Client: An arginine flanked by leucine and tyrosine marks a largely helical site on SAS1170, a UPF0122 protein from Staphylococcus aureus. My binder is an antibody Fv, numbered sequentially along each chain.

The target: MGQNDLVKTLRMNYLFDFYQSLLTNKQRNYLELFYLEDYSLSEIADTFNVSRQAVYDNIRRTGDLVEDYEKKLELYQKFEQRREIYDEMKQHLSNPEQIQRYIQQLEDLE

The starting design: VH: EVQLVESGGNLVQPGGSLRLSCEVSGFTFSRYLMSWVRQAPGQGLEWLSIILPGGQSAYAESVKDRFTISRPDSKNTLYLQMNSLRAEDTGTYFCARVSIPGSVYMDVWGQGTTVTVSS VL: DIQMTQSPSSLSASVGDRVTITCQASQDVSDNLNWYQQKPGKAPKLLIYGASTLQTGVSSKFSGSGSGTHFTLTISSLQPEDIATYYCQQGYTSRASFGGGTKVEIK

Modelled complex:
């Protein structure tokens, strides 16, 4: 788990927006400090008076849990797919047959 | 149609500078990550840099402190500023669109622009 | 950084053969492993992402499998248009890394 990995941080920011209400307060706080606030494991450990390893284990398991929610629910993936379809529709506003196909694609994501 | 078109490749002397451009179309540029990948003649692919929509970036150690990736959103253009060029920087430079709703993968590539660093 | 080791570095097979290429990661990358095809003089083209998901518009003759540190790309029936170099790439981190490539030829 890389604290400064840009893509993991960006992805977790998106997933947090969708799934934070399914987490315990401790899980949410650790995940938020590590990914959203860019705290080190040591800084979080100091803040909560726990070992660095305990923080690491919690964040790792919580990250896996959030990814499992996304695997099953696909809230983030479908959000991005809808936005991509919207962008394509804007490119083809004068083509009714193409618009009908995009609308069908949106309905298929429901 | 999603398109990425690189330009700016040229012959340059060691120690010189060059700026590559990648013009994008067919998608909302500000929503995607972008990357540069190079390929030396007869060699494999080497990742160089990635940049997030907000401007945060990462670099391969081989080019850190010499290359700068940028993406002014108003221009639909990705840039790679290359300074202190070396012979080993010779190759074809590709820009790529990066998708992240799962893993980091490069789903659309440009055709590349060729940089030659030689005396 | 994560090192990707591809094997073989090259292979030669007959038309119609089933071809398997392997990729090994220096650490667990879960299913974040992608495969690209590059024909001579052309840009790379994404074939498989997420270890086994076929990219839109890619022939189903290509399939991917694996998880963790060991991954395979299979071409079910090799044809002349499949002459290319194939690359794996880990997408587990933003500092993407590619395998060394496998050059596939027809004998």

Consultant: Every structure and effect here is computed, by comparing modelled interfaces, and none is measured.

Client: Light Thr93 in CDR-L3 grazes the target's Asp5 and Lys8. Does T93N reduce binding?

Consultant: No, predicted binding holds. Asparagine is equally peripheral, and light Tyr92 loses its hydrogen bond to Lys8 at no apparent cost. The starting sequence remains the working design.

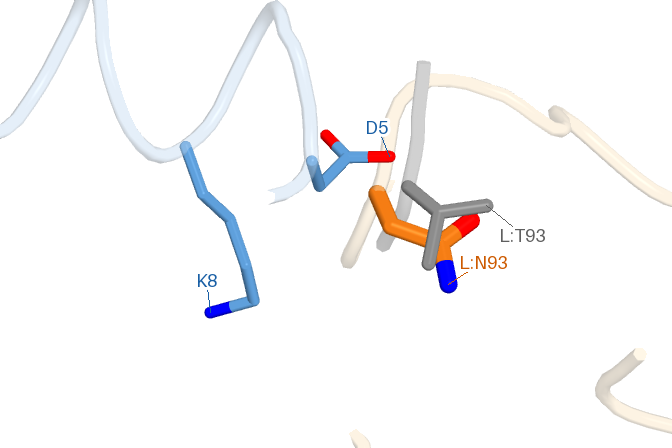
Light T93N beside Asp5 and Lys8, with the old side chain gray, the new one orange and target residues blue. Throughout, dashed lines are the polar contacts of just the one model drawn; the discussion ignores those that don't recur across predictions.

Client: Take heavy A58R with light T93V and S94F. Ala58 brushes the target's Leu6, Thr93 is marginal, and Ser94 hydrogen-bonds to Asp5 and packs against Val7. Is this a better binder?

Consultant: No, a far worse one by prediction, with no reliable docking. Phenylalanine lacks serine's hydroxyl and may crowd that spot, but any of the replacements could be responsible.

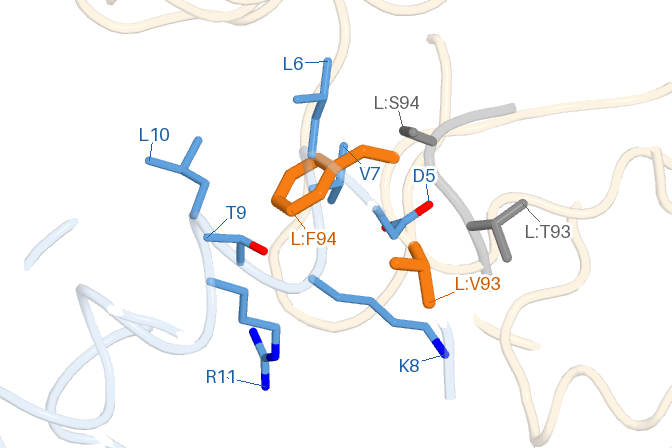
Light S94F and T93V overlaid on the earlier pose, near target Asp5 through Arg11.

Client: Next are heavy Q56E and G102S with light Y92F. Gln56 rests on the target's Leu6, Gly102 skims Arg11, and Tyr92 packs against and hydrogen-bonds to Lys8. Does this candidate retain, exceed or fall short of the working design's binding?

Consultant: It retains it in the model, and is set aside. Glu56 and Phe92 preserve the packing, Ser102 only grazes Arg11 and Gln77, and heavy Arg97 gains a salt bridge to the target's Glu84.

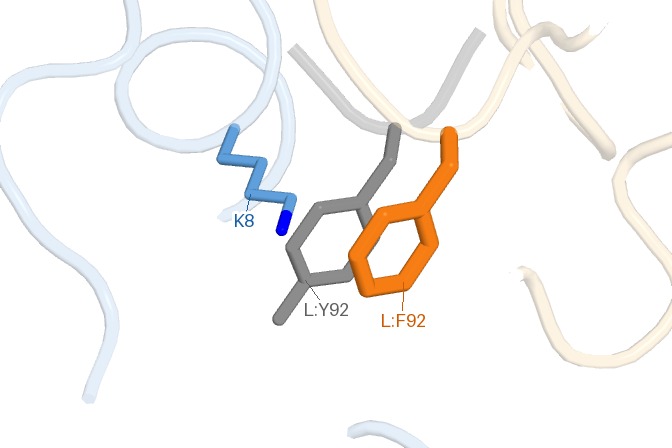
Light Y92F beside target Lys8.

Client: Heavy Tyr32 and Ile50 lightly touch the target's Glu84 and Val7 respectively, while heavy Leu52 in CDR-H2 lies against Leu6 and Leu10. Would Y32F, I50R and L52Y make the binder better?

Consultant: Probably not; predicted binding looks far worse, and no dependable complex emerges. A charge and a bulky ring may both suit this hydrophobic patch poorly, though neither is isolated.

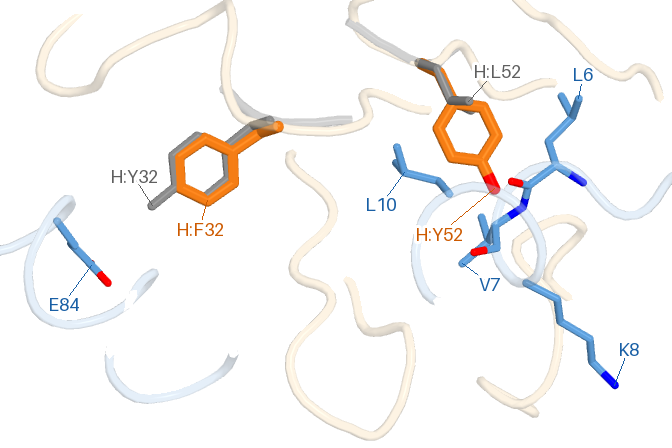
Heavy L52Y and Y32F overlaid on the earlier pose, with target Leu6, Val7, Leu10 and Glu84.

Client: Does light Y92F alone, removing the hydroxyl from the ring on the target's Lys8, enhance affinity?

Consultant: No, predicted affinity is comparable. The hydrogen bond goes and the packing stays, so the hydroxyl seems dispensable. The working design keeps tyrosine.

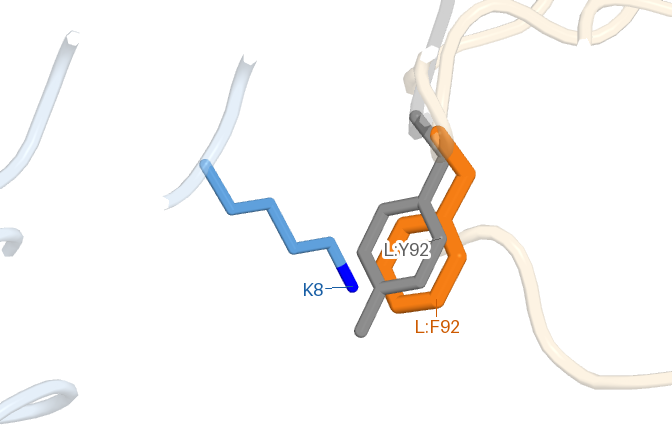
Light Y92F against target Lys8.

Client: Heavy Gly102 in CDR-H3 hardly reaches the target's Arg11. Does G102V reduce binding?

Consultant: No, it increases predicted binding, and this becomes the working design. Valine packs against the target's Gln77, probably supplying nonpolar surface that glycine and serine lack. Heavy Arg97 bridges to Glu84, although heavy Asp107 also approaches that acid and light Tyr92 loses a hydrogen bond to Lys8.

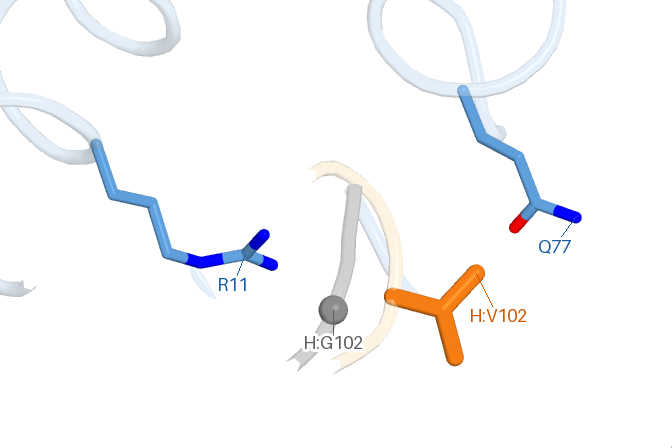
Heavy G102V with target Arg11 and Gln77.

Client: Consider heavy Y32M, S57P and I100K. Tyr32 and Ser57 skim the target's Glu84 and Leu6 respectively. Ile100 nestles among Val7, Leu10, Arg11 and Tyr14, its backbone bonding to Arg11. Is this candidate a better binder?

Consultant: No, a worse one by prediction. Lys100 abandons that cluster for a salt bridge with the target's Glu80, Met32 makes no stable contact, and Pro57 stays marginal. Heavy Pro101 loses packing, and the Arg97 bridge breaks. The new charge pair probably cannot repay the lost hydrophobic fit, though the replacements act together.

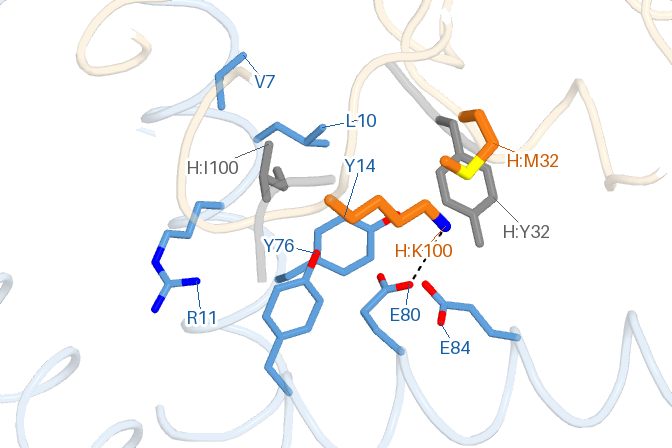
Heavy I100K and Y32M with target Val7, Leu10, Arg11, Tyr14, Glu80 and Glu84.

Client: Now heavy S57A and V102L with light Y92M. Ser57 brushes the target's Leu6, Val102 sits on Gln77, and Tyr92 meets Lys8 through packing and a backbone hydrogen bond. Is binding retained, exceeded or diminished?

Consultant: It falls short of the working design in the prediction. All three new residues merely graze the target, and heavy Ile100 loses its Val7 packing and Arg11 bond. The longer leucine may unsettle CDR-H3, but it is not tested alone.

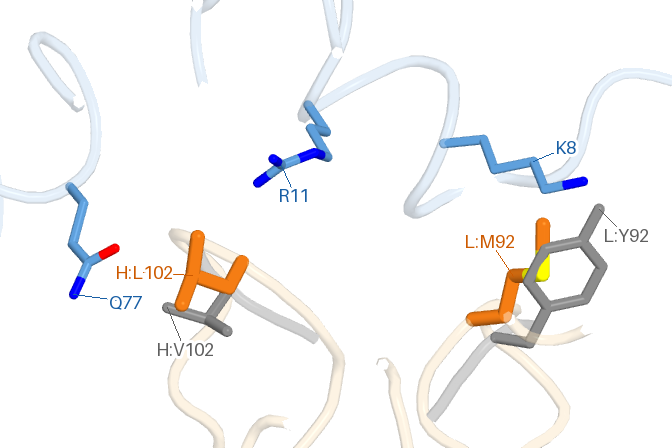
Heavy V102L and light Y92M with target Lys8, Arg11 and Gln77.

Client: Would heavy A58K and I100T with light T93M improve the binder? Ala58 and Thr93 are peripheral, while Ile100 fills the cluster around the target's Arg11.

Consultant: Probably not; modelled binding looks far worse, without a trustworthy placement. Threonine may be too small and polar for that cluster. However, this also echoes the earlier setback with a long, positive residue at heavy 58.

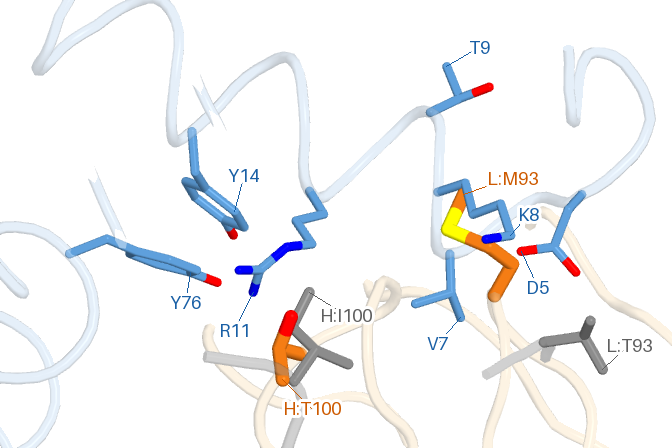
Heavy I100T and light T93M overlaid on the earlier pose, with target Asp5, Val7, Lys8, Arg11 and Tyr14.

Client: Light Tyr92 still lies against the target's Lys8. With heavy Val102 present, does Y92F enhance affinity?

Consultant: No, computed affinity is comparable, so tyrosine stays. Phenylalanine keeps both the packing and the backbone hydrogen bond, neither of which needs a hydroxyl.

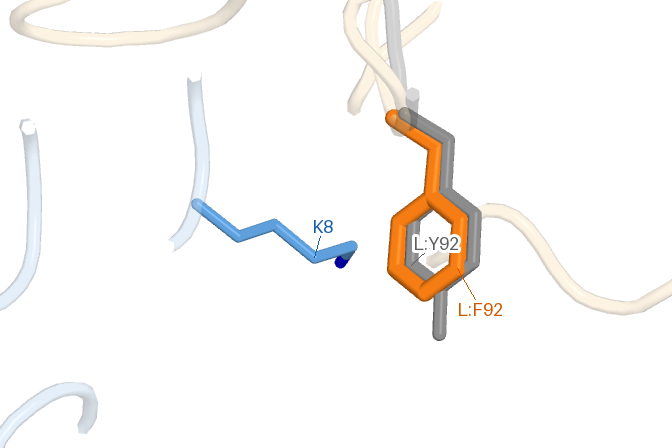
Light Y92F next to target Lys8.

Client: Heavy Tyr32 grazes the target's Glu84, light framework Tyr49 grazes Gln77 and Gln81, and light Tyr92 leans on Lys8. Does combining Y32H, Y49F and Y92H reduce binding?

Consultant: No, predicted binding holds, and the working design stands. His32 has no lasting contact, Phe49 brushes Gln77, and His92 scarcely meets Lys8. Even the packing at light 92 appears to matter little.

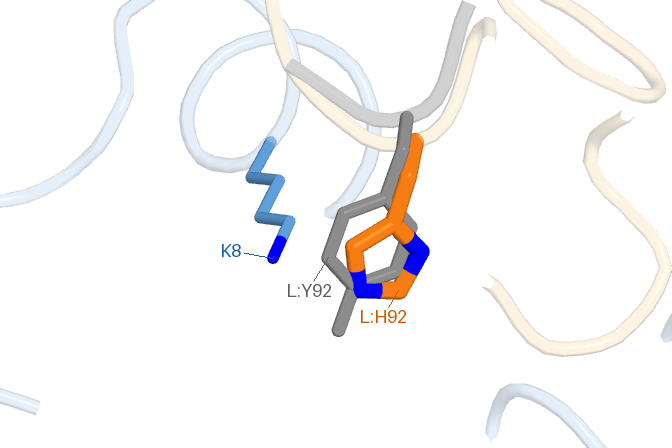
Light Y92H near target Lys8.

Client: Take heavy G26F and P101F with light S94I. Gly26 skims the target's Gln91. Pro101 packs against Tyr76, Gln77 and Glu80, its backbone bonding to Arg11, and Ser94 holds Asp5 and Val7. Is this a better binder?

Consultant: No, the prediction is for a far worse one, with no credible binding orientation. Phenylalanine may overfill the space at heavy 101, and light 94 again loses its hydroxyl. The causes cannot be separated.

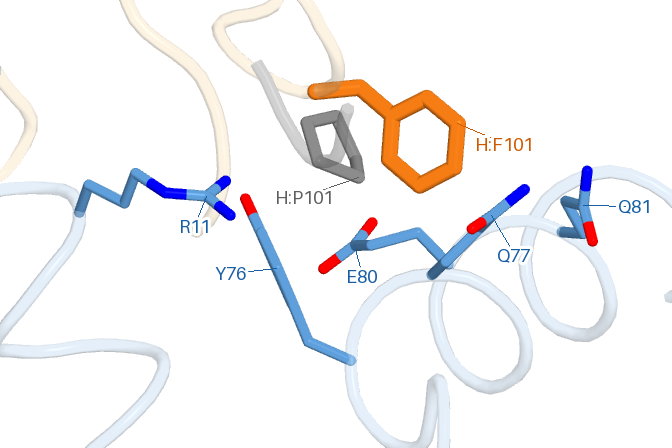
Heavy P101F with target Arg11, Tyr76, Gln77, Glu80 and Gln81.

Client: Next, heavy R31E, L52V and P101A. Arg31 in CDR-H1 pairs with the target's Asp87 but presses against the like-charged Arg83. Leu52 covers Leu6 and Leu10, and Pro101 sits by Arg11, Tyr76, Gln77 and Glu80. Does this retain, exceed or fall short of current binding?

Consultant: It exceeds it in the model and becomes the working design. Glu31 forms a salt bridge with Arg83, though it now lies near the like-charged Asp87. Val52 and Ala101 keep their predecessors' contacts, and heavy Ser99 gains a hydrogen bond to Glu80. Either the charge reversal or the smaller side chains could explain the gain.

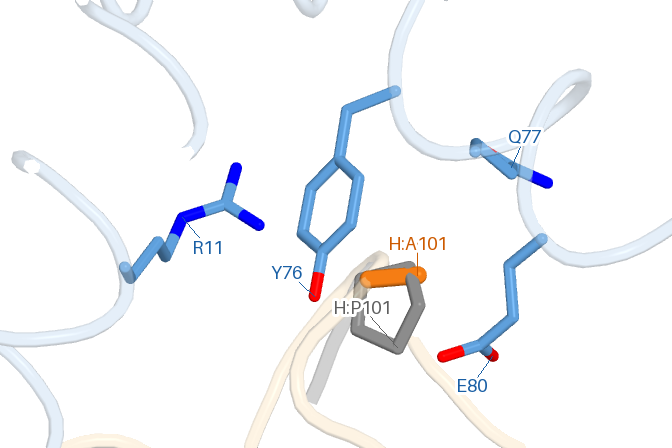
Heavy P101A with target Arg11, Tyr76, Gln77 and Glu80.

Client: Would heavy G26V and Y32D with light T93Y help? Gly26 brushes the target's Asp87 and Gln91, Tyr32 now hydrogen-bonds to Glu84, and Thr93 skims Asp5 and Lys8.

Consultant: Probably not; predicted binding looks unchanged, so none is kept. Tyr93 packs against Asp5 and Lys8, but Val26 and Asp32 make no steady contact. Heavy Ser99 loses its Glu80 bond and heavy Ala101 its Tyr76 packing. Gains and losses may cancel.

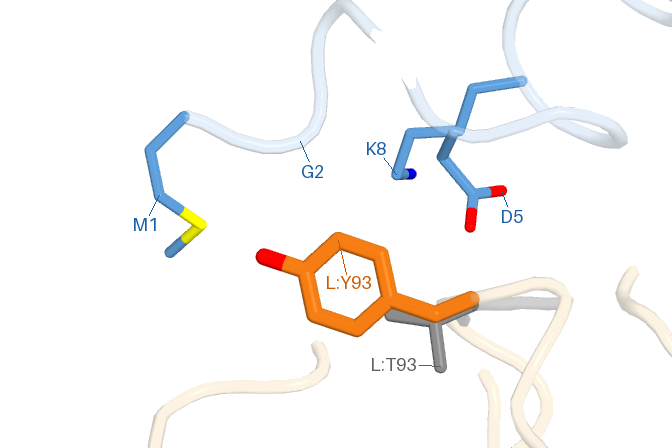
Light T93Y with target Met1, Gly2, Asp5 and Lys8.

Client: Heavy Glu31 lies between the target's Arg83 and Asp87, heavy Ile50 grazes Val7, and heavy Val104 packs against it. Do E31N, I50L and V104T enhance affinity?

Consultant: Yes, predicted affinity is enhanced, and all three are carried forward. Asn31 hydrogen-bonds to Arg83, while Leu50 and Thr104 keep the same Val7 contacts. The backbones of heavy Gly26 and Thr28 gain bonds to Gln91 and Asp87 respectively, and light Tyr92 loses its backbone bond to Lys8. A neutral amide plausibly suits a spot between opposite charges, though its share of the gain is unknown.

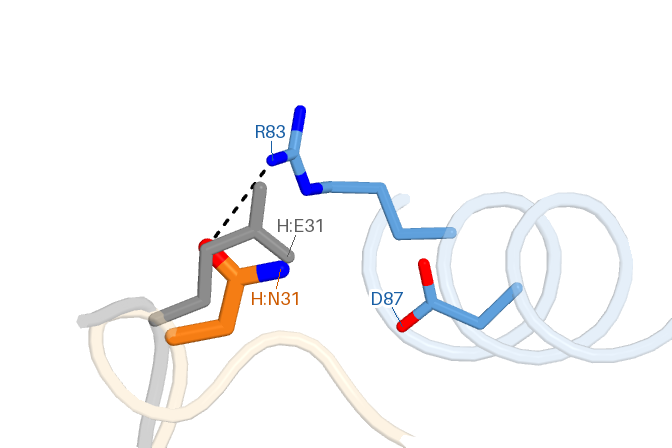
Heavy E31N with target Arg83 and Asp87.

Client: Which design comes out best overall?

Consultant: That one, with a confidently modelled interface and predicted binding far better than the start. It carries heavy R31N, I50L, L52V, P101A, G102V and V104T.

Its sequence: VH: EVQLVESGGNLVQPGGSLRLSCEVSGFTFSNYLMSWVRQAPGQGLEWLSLIVPGGQSAYAESVKDRFTISRPDSKNTLYLQMNSLRAEDTGTYFCARVSIAVSTYMDVWGQGTTVTVSS VL: DIQMTQSPSSLSASVGDRVTITCQASQDVSDNLNWYQQKPGKAPKLLIYGASTLQTGVSSKFSGSGSGTHFTLTISSLQPEDIATYYCQQGYTSRASFGGGTKVEIK

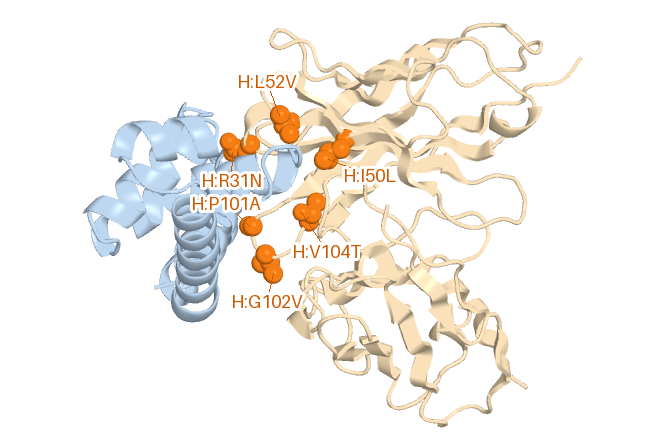
The final complex, target pale blue and binder pale orange, with side chains that differ from the start as orange spheres.

Client: What does this target want from a binder?

Consultant: The predictions favor a compact, mostly nonpolar CDR-H3 tip: heavy Ile100 among the target's Val7, Leu10, Arg11, Tyr14 and Tyr76, a small residue at 101 bonding to Arg11 through its backbone, and Val102 on Gln77. Only that valine's benefit is isolated.

Around the tip, they favor a modest aliphatic residue at heavy 52 over Leu6 and Leu10, a neutral polar one at heavy 31 by Arg83, and serine at light 94 for Asp5. Heavy Thr28, Arg97 and Ser99 provide partners for the target's Asp87, Glu84 and Glu80 respectively. Light 92 and 93 look tolerant.

On evidence from combined replacements, they argue against lysine or threonine at heavy 100, leucine at heavy 102, long positive side chains at heavy 50 or 58, aromatic rings at heavy 52 or 101, and bulky hydrophobic residues at light 94.